The target is Cmr5, a CRISPR type III-B/RAMP module-associated protein from Bacteroidota: MVTEEEKEEISKKVSFDFEKLKGFISENEDFVKKDASAGIFSLGVLVHLVFSMQQANLGSTPFEKKLKGLHIASRDVERIYTEAVEKINQYSYQNTYKDLREFIADKLSTHKKEIEKMSNQEISFNFVCGLELGRKFKS

The starting design is an 84-residue minibinder: MEGMSNEELIELGESLVERLEAIPDTDSPEWKALLKQLVEVLRVMRDRLSDPGVDPDSPEYQALHSSFISDMASYIDLVDRANQ

Co-folded model of the target and the binder:
């Protein structure tokens, strides 16, 4: 049985401030260009939250092992999104990250053709930046 | 600054962050000018790291990428401080 103190510790580790992320993206077009790049960056943030969720609940990050290498191409973006959402649902966090998930889905869907033309390096850069900076958007 | 080496950019970014952290008045012209310089350093780093020709496994890339992330994290904290 998870104690109330343990629940509070987990909550802090998986917390997220969607309004701060939106503000960062809107104010920093020089670093997170265009809506396609914002979608990929935000996917990186979501994956960071999955790692945090797994670390807090399991003591390990199995999804991180699947993504080892972080050389992602346009063809990988939808798969990573789908897998990240599956992990969120598995641990019952679908409501906690609903706004982030919907933001990502909208960007990836709306800008699919632009994403398909992006280089692997640009996709990987935006994704890894979101992954590495995701900690800055926890509440 | 686009003619600077990766090492020179890394050193400049570190210096700018240190100087910005040492200035408490985020409304001062000096703080604002230094922040603009940090934004320029970050923009150049981003352009190099996202170039289609880079090798993300190279030590040169990894050093620049690590510096970029560190400076971006500091930039976010600096902007948060200015918005208090």
């Amino acid at each position: 049985m998870v104690t109330e103190e343990e629940k509070e510790e987990i909550s802090k580790k998986v917390s997220f401030d969607f309004e701060k992320l939106k503000g960062f993206i809107s104010e920093n077009e020089d670093f997170v260009k265009k809506d396609a790049s914002a979608g990929i960056f935000s996917l990186g943030v979501l994956v960071h939250l999955v790692f945090s969720m797994q670390q807090a609940n399991l003591g390990s990050t199995p999804f991180e092992k699947k993504l080892k290498g972080l050389h992602i191409a346009s063809r990988d973006v939808e798969r990573i999104y789908t897998e990240a959402v599956e992990k969120i649902n598995q641990y019952s966090y679908q409501n906690t990250y609903k706004d982030l998930r919907e933001f990502i889905a909208d960007k990836l869907s709306t800008h699919k053709k632009e994403i398909e033309k992006m280089s692997n390096q640009e996709i990987s850069f935006n994704f890894v930046c979101g992954l590495e900076l995701g900690r800055k958007f926890k509440s | 600054m686009e003619g600077m080496s990766n090492e020179e950019l890394i050193e400049l970014g570190e210096s700018l962050v240190e100087r910005l952290e040492a200035i408490p008045d985020t409304d001062s012209p000096e703080w604002k000018a230094l922040l603009k310089q940090l934004v320029e350093v970050l923009r150049v780093m981003r352009d190099r790291l996202s170039d289609p020709g880079v090798d993300p496994d190279s030590p040169e890339y990894q050093a620049l990428h690590s510096s970029f992330i560190s400076d971006m994290a500091s930039y976010i904290d600096l902007v948060d401080r200015a918005n208090q």

The site on Cmr5 is mostly helical. Target residues F24, F31, F125, V128, C129 and L133 form a nonpolar surface, bordered by polar and charged residues that include K20, D30, K33, Q121, E132 and K136. The binder meets it with helix 2, helix 3 and the loop between them. All structures and effects on binding described here are computed, and none has been measured.

The first variant is I69→Y, in binder helix 3, where the isoleucine rests against target C129, E132 and L133. This substitution is expected to reduce affinity sharply, so the starting design remains the running best. The tyrosine keeps only the contact with E132. Its large ring probably cannot settle into the space that isoleucine fills beside C129 and L133.

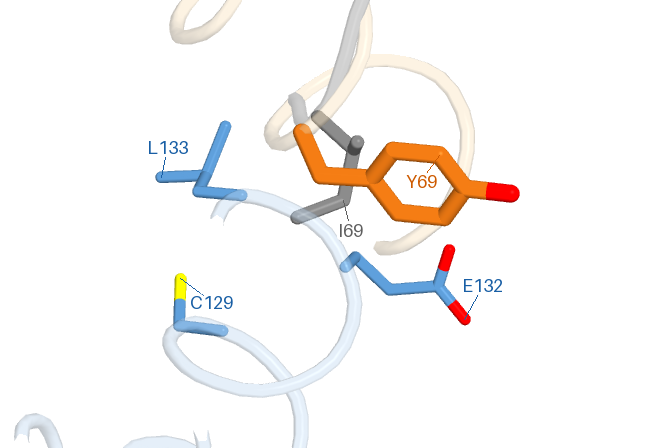
I69→Y beside target C129, E132 and L133, with the old side chain in gray, the new one in orange and target residues in blue. Here and below, any dashes link polar atoms that lie close in one sampled model; the text counts only contacts that most of the models share.

R46→N changes a helix 2 arginine that hydrogen bonds to the backbone of target D30 and lies against F31, K33 and F125, its positive charge close to that of K33. The prediction is enhanced affinity, and the variant becomes the running best. Asparagine hydrogen bonds to the backbone of F31 and still touches both phenylalanines. Nearby, target Q121 trades its hydrogen bonds with binder P52 and V54 for ones with L49 and Y61. The gain plausibly comes from removing a charge repulsion while keeping a hydrogen bond to the target backbone.

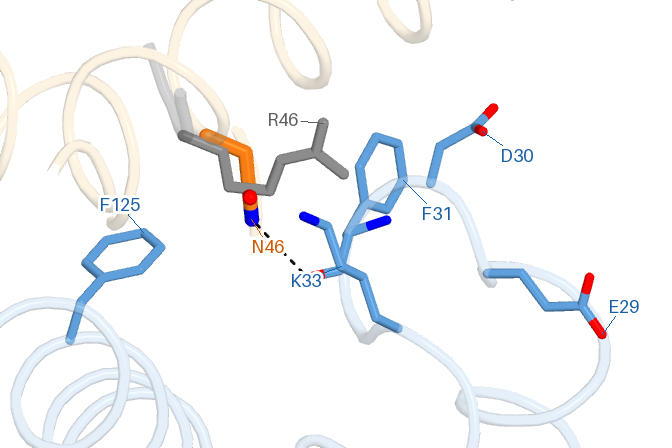
R46→N with target E29, D30, F31, K33 and F125.

With N46 carried forward, R43→K alters a helix 2 arginine that leans on target D30. Affinity is expected to stay about the same, and R43 is kept. Lysine makes the same contact, which suggests that either long, positive side chain suits this acidic neighbor.

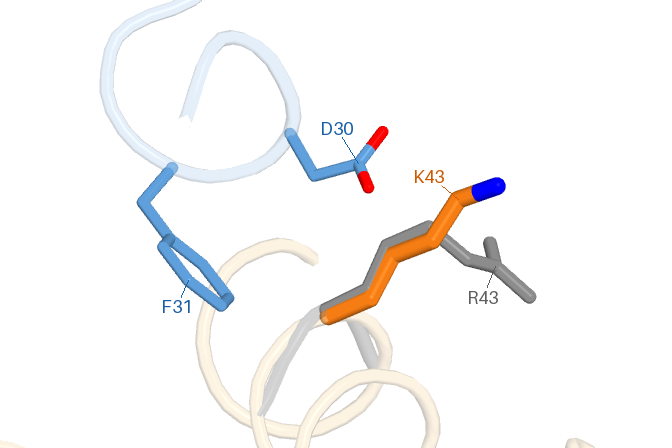
R43→K near target D30 and F31.

N46→I replaces the asparagine that bonds to the backbone of target F31 and touches F31 and F125. A large reduction in affinity is predicted, and N46 stays. Isoleucine reaches both phenylalanines, but its side chain cannot form the hydrogen bond, and binder H65 also loses its bond to target E132. Nonpolar contact alone seems insufficient where the target backbone offers a polar partner.

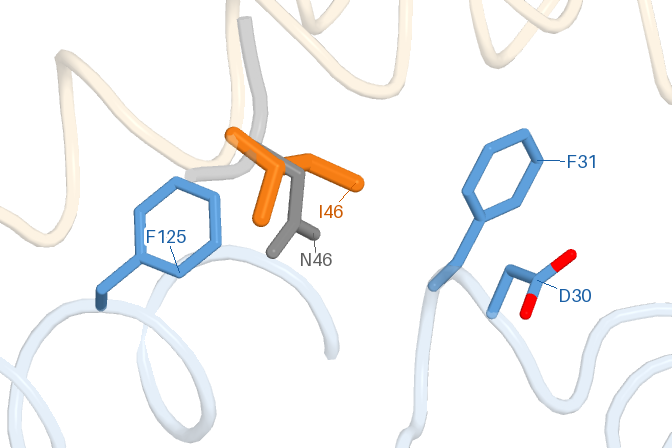
N46→I with target D30, F31 and F125.

In helix 3, F68→Y adds a hydroxyl to a ring that sits against target F125 and C129. The substitution is expected to enhance affinity, making R46→N/F68→Y the running best. Tyrosine touches the same residues and gains no hydrogen bond to the target, so the contacts do not explain the improvement.

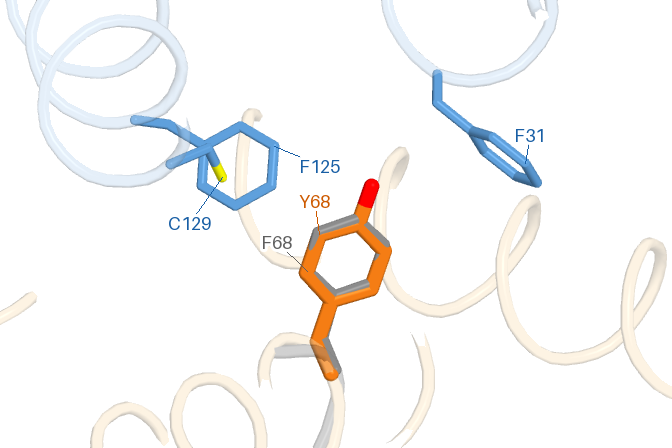
F68→Y among target F31, F125 and C129.

D51→A removes a negative charge from the binder loop, at a position that only grazes target Q121. Predicted affinity hardly moves, and the running best is unchanged. Alanine is just as marginal to the interface, which probably explains why the exchange matters so little.

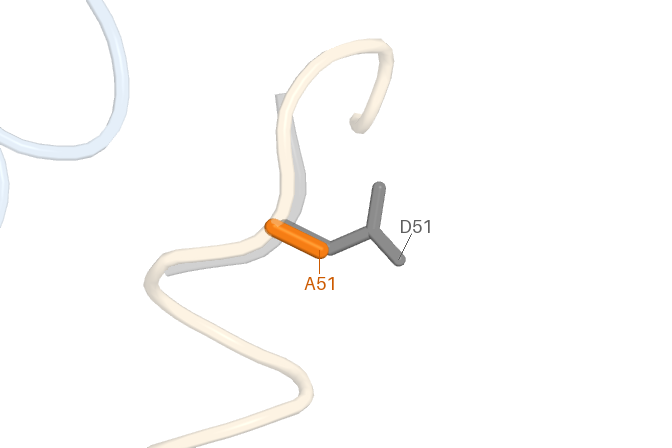
D51→A, with no target residue close enough to be drawn.

L49→S puts a small polar residue in helix 2, where leucine touches target F125 and bonds through its backbone to Q121. No appreciable change in affinity is expected, and L49 is retained. Serine preserves both interactions. A backbone hydrogen bond needs no particular side chain, and the full bulk of leucine appears dispensable.

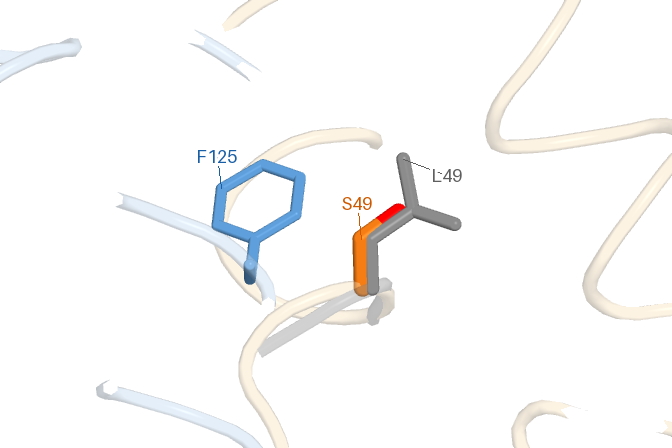
L49→S next to target F125.

D80→T replaces a helix 3 aspartate that forms a salt bridge with target K20. Computed affinity is about level with the running best, which keeps D80. Threonine hydrogen bonds to the same lysine, so a neutral polar partner seems to serve about as well as a charged one.

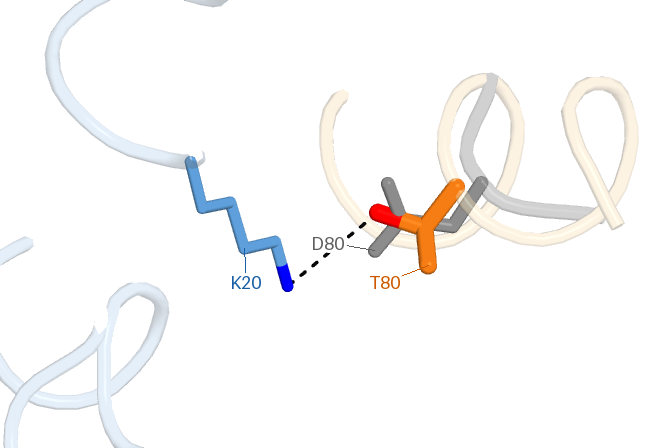
D80→T facing target K20.

P56→I exchanges the loop proline that rests on target H71. The variant is expected to bind about as well as the running best and is not carried forward. Isoleucine touches target Q121 instead, and the hydrogen bonds to Q121 shift from binder L49 and Y61 to the backbones of P52 and V54. The loop may have alternative arrangements of similar worth.

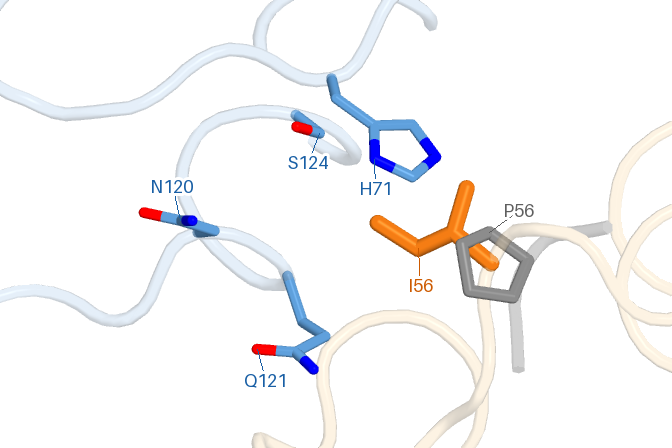
P56→I with target H71, N120, Q121 and S124.

M72→S shortens a helix 3 methionine that spans target F24, F31 and L133. Affinity is expected to fall steeply, so M72 stays. Serine reaches only L133. Although binder Y75 and I76 pick up contacts with target F24 and F137, respectively, these apparently cannot replace a long nonpolar side chain in the middle of the hydrophobic patch.

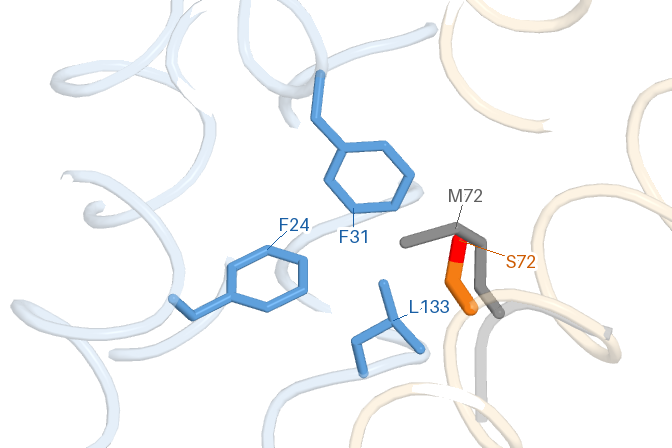
M72→S among target F24, F31 and L133.

A73→D introduces a charge in helix 3, where alanine lies against target K136. It is predicted to reduce affinity greatly, and alanine is kept. Yet the aspartate retains that contact and forms salt bridges with target R135 and K136, while binder H65 loses touch with target V128. The new contacts do not account for the loss. Perhaps stripping water from the carboxylate, together with aspartate's poor fit to a helix, costs more than the salt bridges return.

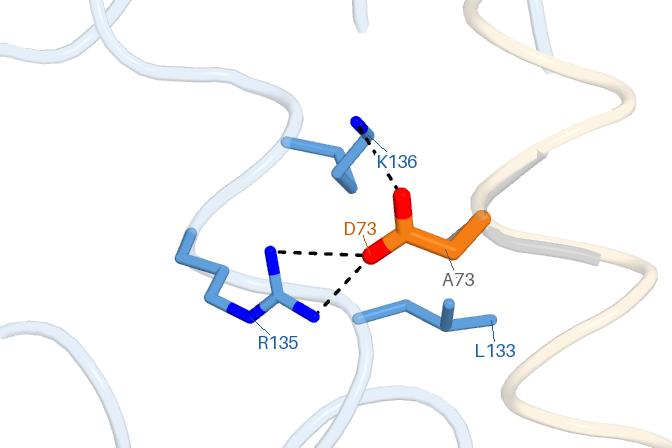
A73→D beside target L133, R135 and K136.

I69→L swaps the isoleucine contacting target C129, E132 and L133 for its isomer. Reduced affinity is expected, and the running best keeps I69. Leucine touches the same residues, though binder S50 loses contact with target F125. Taken with the tyrosine result, this suggests that the position is sensitive to shape as well as size.

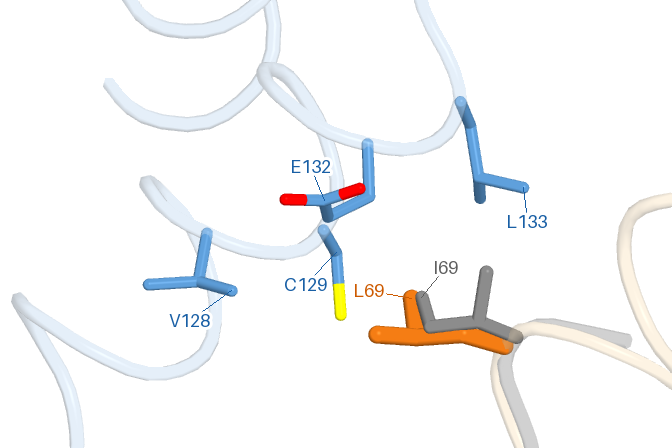
I69→L with target V128, C129, E132 and L133.

V39→T alters a helix 2 valine that, in the running best, only skims target D30 and F31. The substitution leaves predicted affinity essentially unchanged and is not adopted. Threonine, similar in shape but more polar, settles against F31. This peripheral contact seems to contribute little.

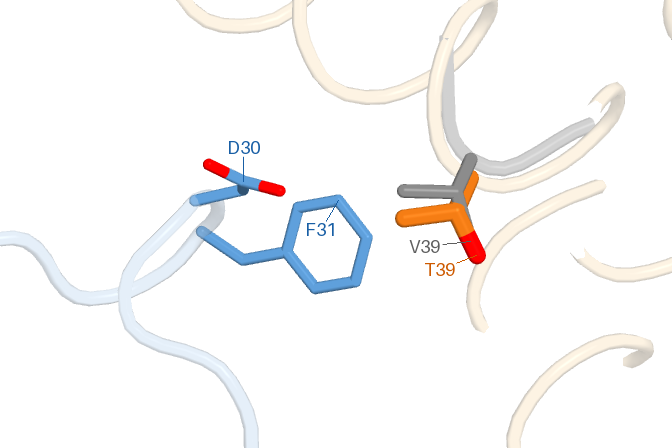
V39→T near target D30 and F31.

H65→F replaces a helix 3 histidine that lies against target F125 and V128 and hydrogen bonds to E132. Expected affinity is much the same, so H65 remains. Phenylalanine gives up the hydrogen bond but touches F125, V128, C129 and E132. Broader packing may compensate for the missing polar interaction.

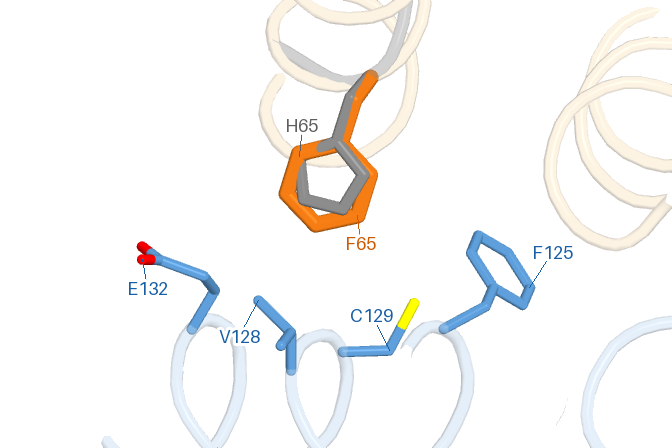
H65→F with target F125, V128, C129 and E132.

L49→V returns to the leucine that contacts target F125 and makes a backbone hydrogen bond to Q121. This variant is expected to reduce affinity and is set aside. Valine keeps both interactions, but binder P56, Y61 and A73 lose their packing against target H71, Q121 and K136, respectively. Since serine is tolerated, smaller size is an unlikely cause. Valine branches close to the backbone, which may strain the helix or shift how the binder sits.

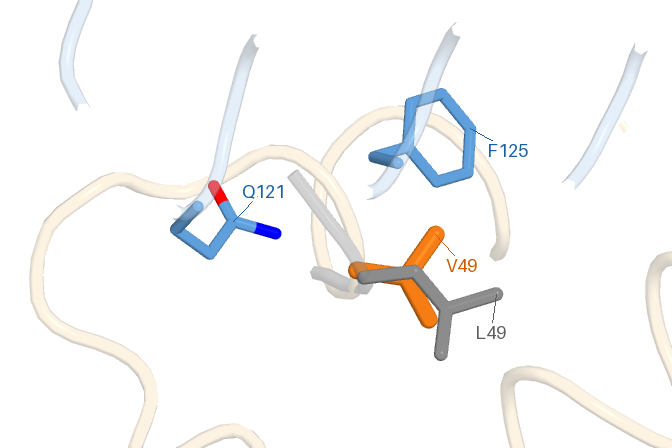
L49→V beside target Q121 and F125.

D80→E lengthens the acidic side chain paired with target K20. The predicted effect on affinity is neutral, and D80 is retained. Glutamate forms the same salt bridge. As with threonine, the flexible lysine seems able to adapt to a different partner.

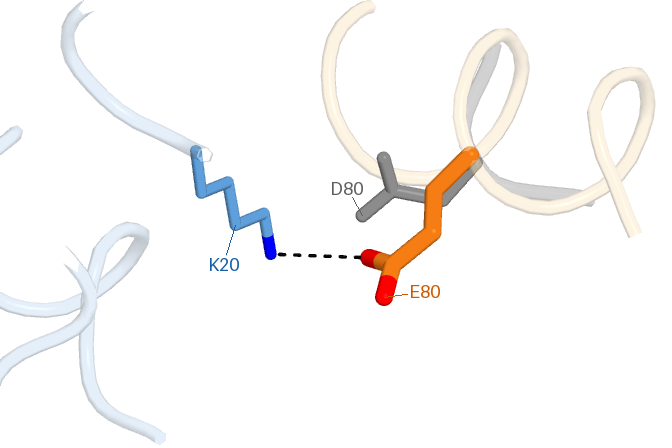
D80→E facing target K20.

I69→W puts tryptophan in place of the isoleucine nestled against target C129, E132 and L133. A severe reduction in affinity is expected, leaving the running best as it is. The variant cannot be placed reliably on the target, so its contacts are unknown. Crowding is a reasonable inference, in keeping with the result for tyrosine.

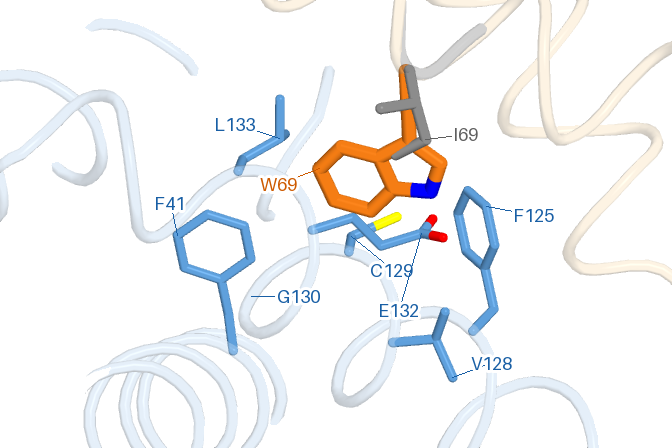
I69→W laid onto the earlier design's pose, with target F41, F125, V128, C129, G130, E132 and L133.

N46→D changes an asparagine that now hydrogen bonds to target K33 as well as the F31 backbone, and touches F125. The substitution is expected to reduce affinity substantially, and N46 is kept. Aspartate retains the F125 contact but loses both hydrogen bonds. It is nearly the same shape, yet lacks the amide group that can donate to a backbone carbonyl, and it brings negative charge near target D30. Together with arginine and isoleucine, it points to a preference for a neutral hydrogen bond donor.

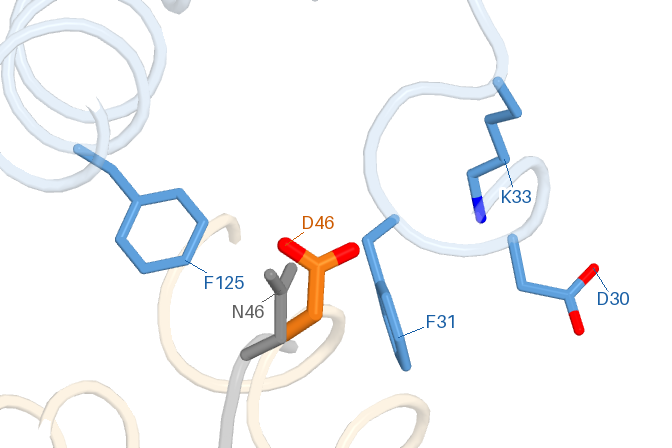
N46→D with target D30, F31, K33 and F125.

H65→D substitutes aspartate for the histidine that touches target F125 and V128 and bonds to E132. Predicted affinity drops sharply, and H65 stays. No dependable model of the complex emerges. The likely difficulty is that aspartate removes the ring surface shared by histidine and phenylalanine while placing a negative charge beside E132.

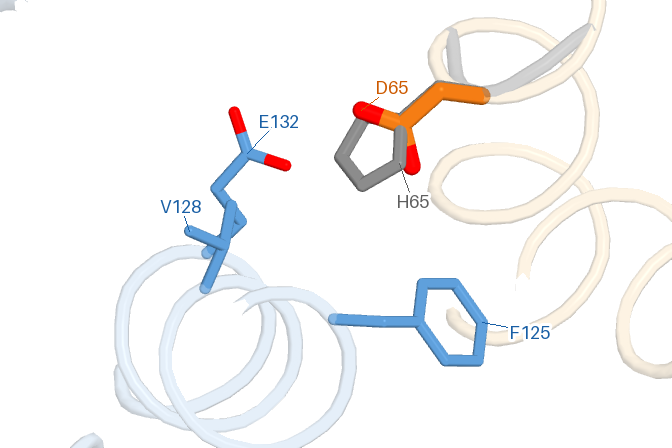
H65→D laid onto the earlier design's pose, with target F125, V128 and E132.

The best design overall is R46→N/F68→Y, which has a confidently modelled interface and is expected to bind far more strongly than the starting design: MEGMSNEELIELGESLVERLEAIPDTDSPEWKALLKQLVEVLRVMNDRLSDPGVDPDSPEYQALHSSYISDMASYIDLVDRANQ

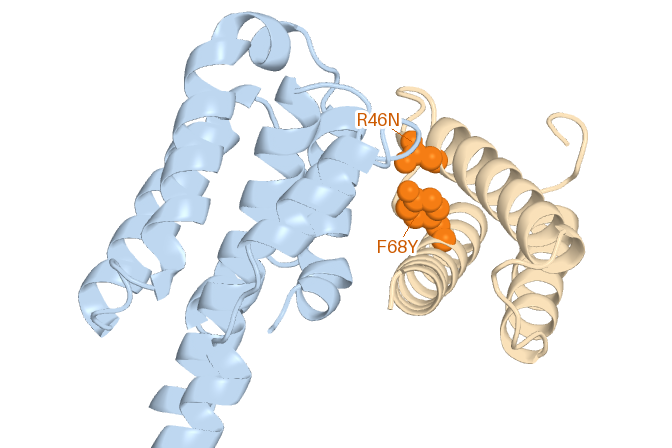
The whole final complex, with the target in pale blue, the binder in pale orange and the side chains of R46→N/F68→Y as orange spheres.

Against this target, the predictions favor a closely fitted nonpolar face on binder helix 3. Position 72 does best with the long methionine that reaches target F24, F31 and L133. Position 69 favors isoleucine over leucine, and strongly over large aromatics. Around target F125, binder position 68 prefers tyrosine to phenylalanine, while position 65 accepts either histidine or phenylalanine. On helix 2, position 46 favors asparagine, which bonds to the target backbone without setting a positive charge beside K33.

Binder positions 39, 43, 51, 56 and 80 tolerate the substitutions tried, and position 49 accepts serine but not valine. The predictions argue most strongly against shrinking position 72, enlarging position 69, losing the hydrogen bond at position 46, and placing aspartate at 46, 65 or 73, even where the model shows new salt bridges.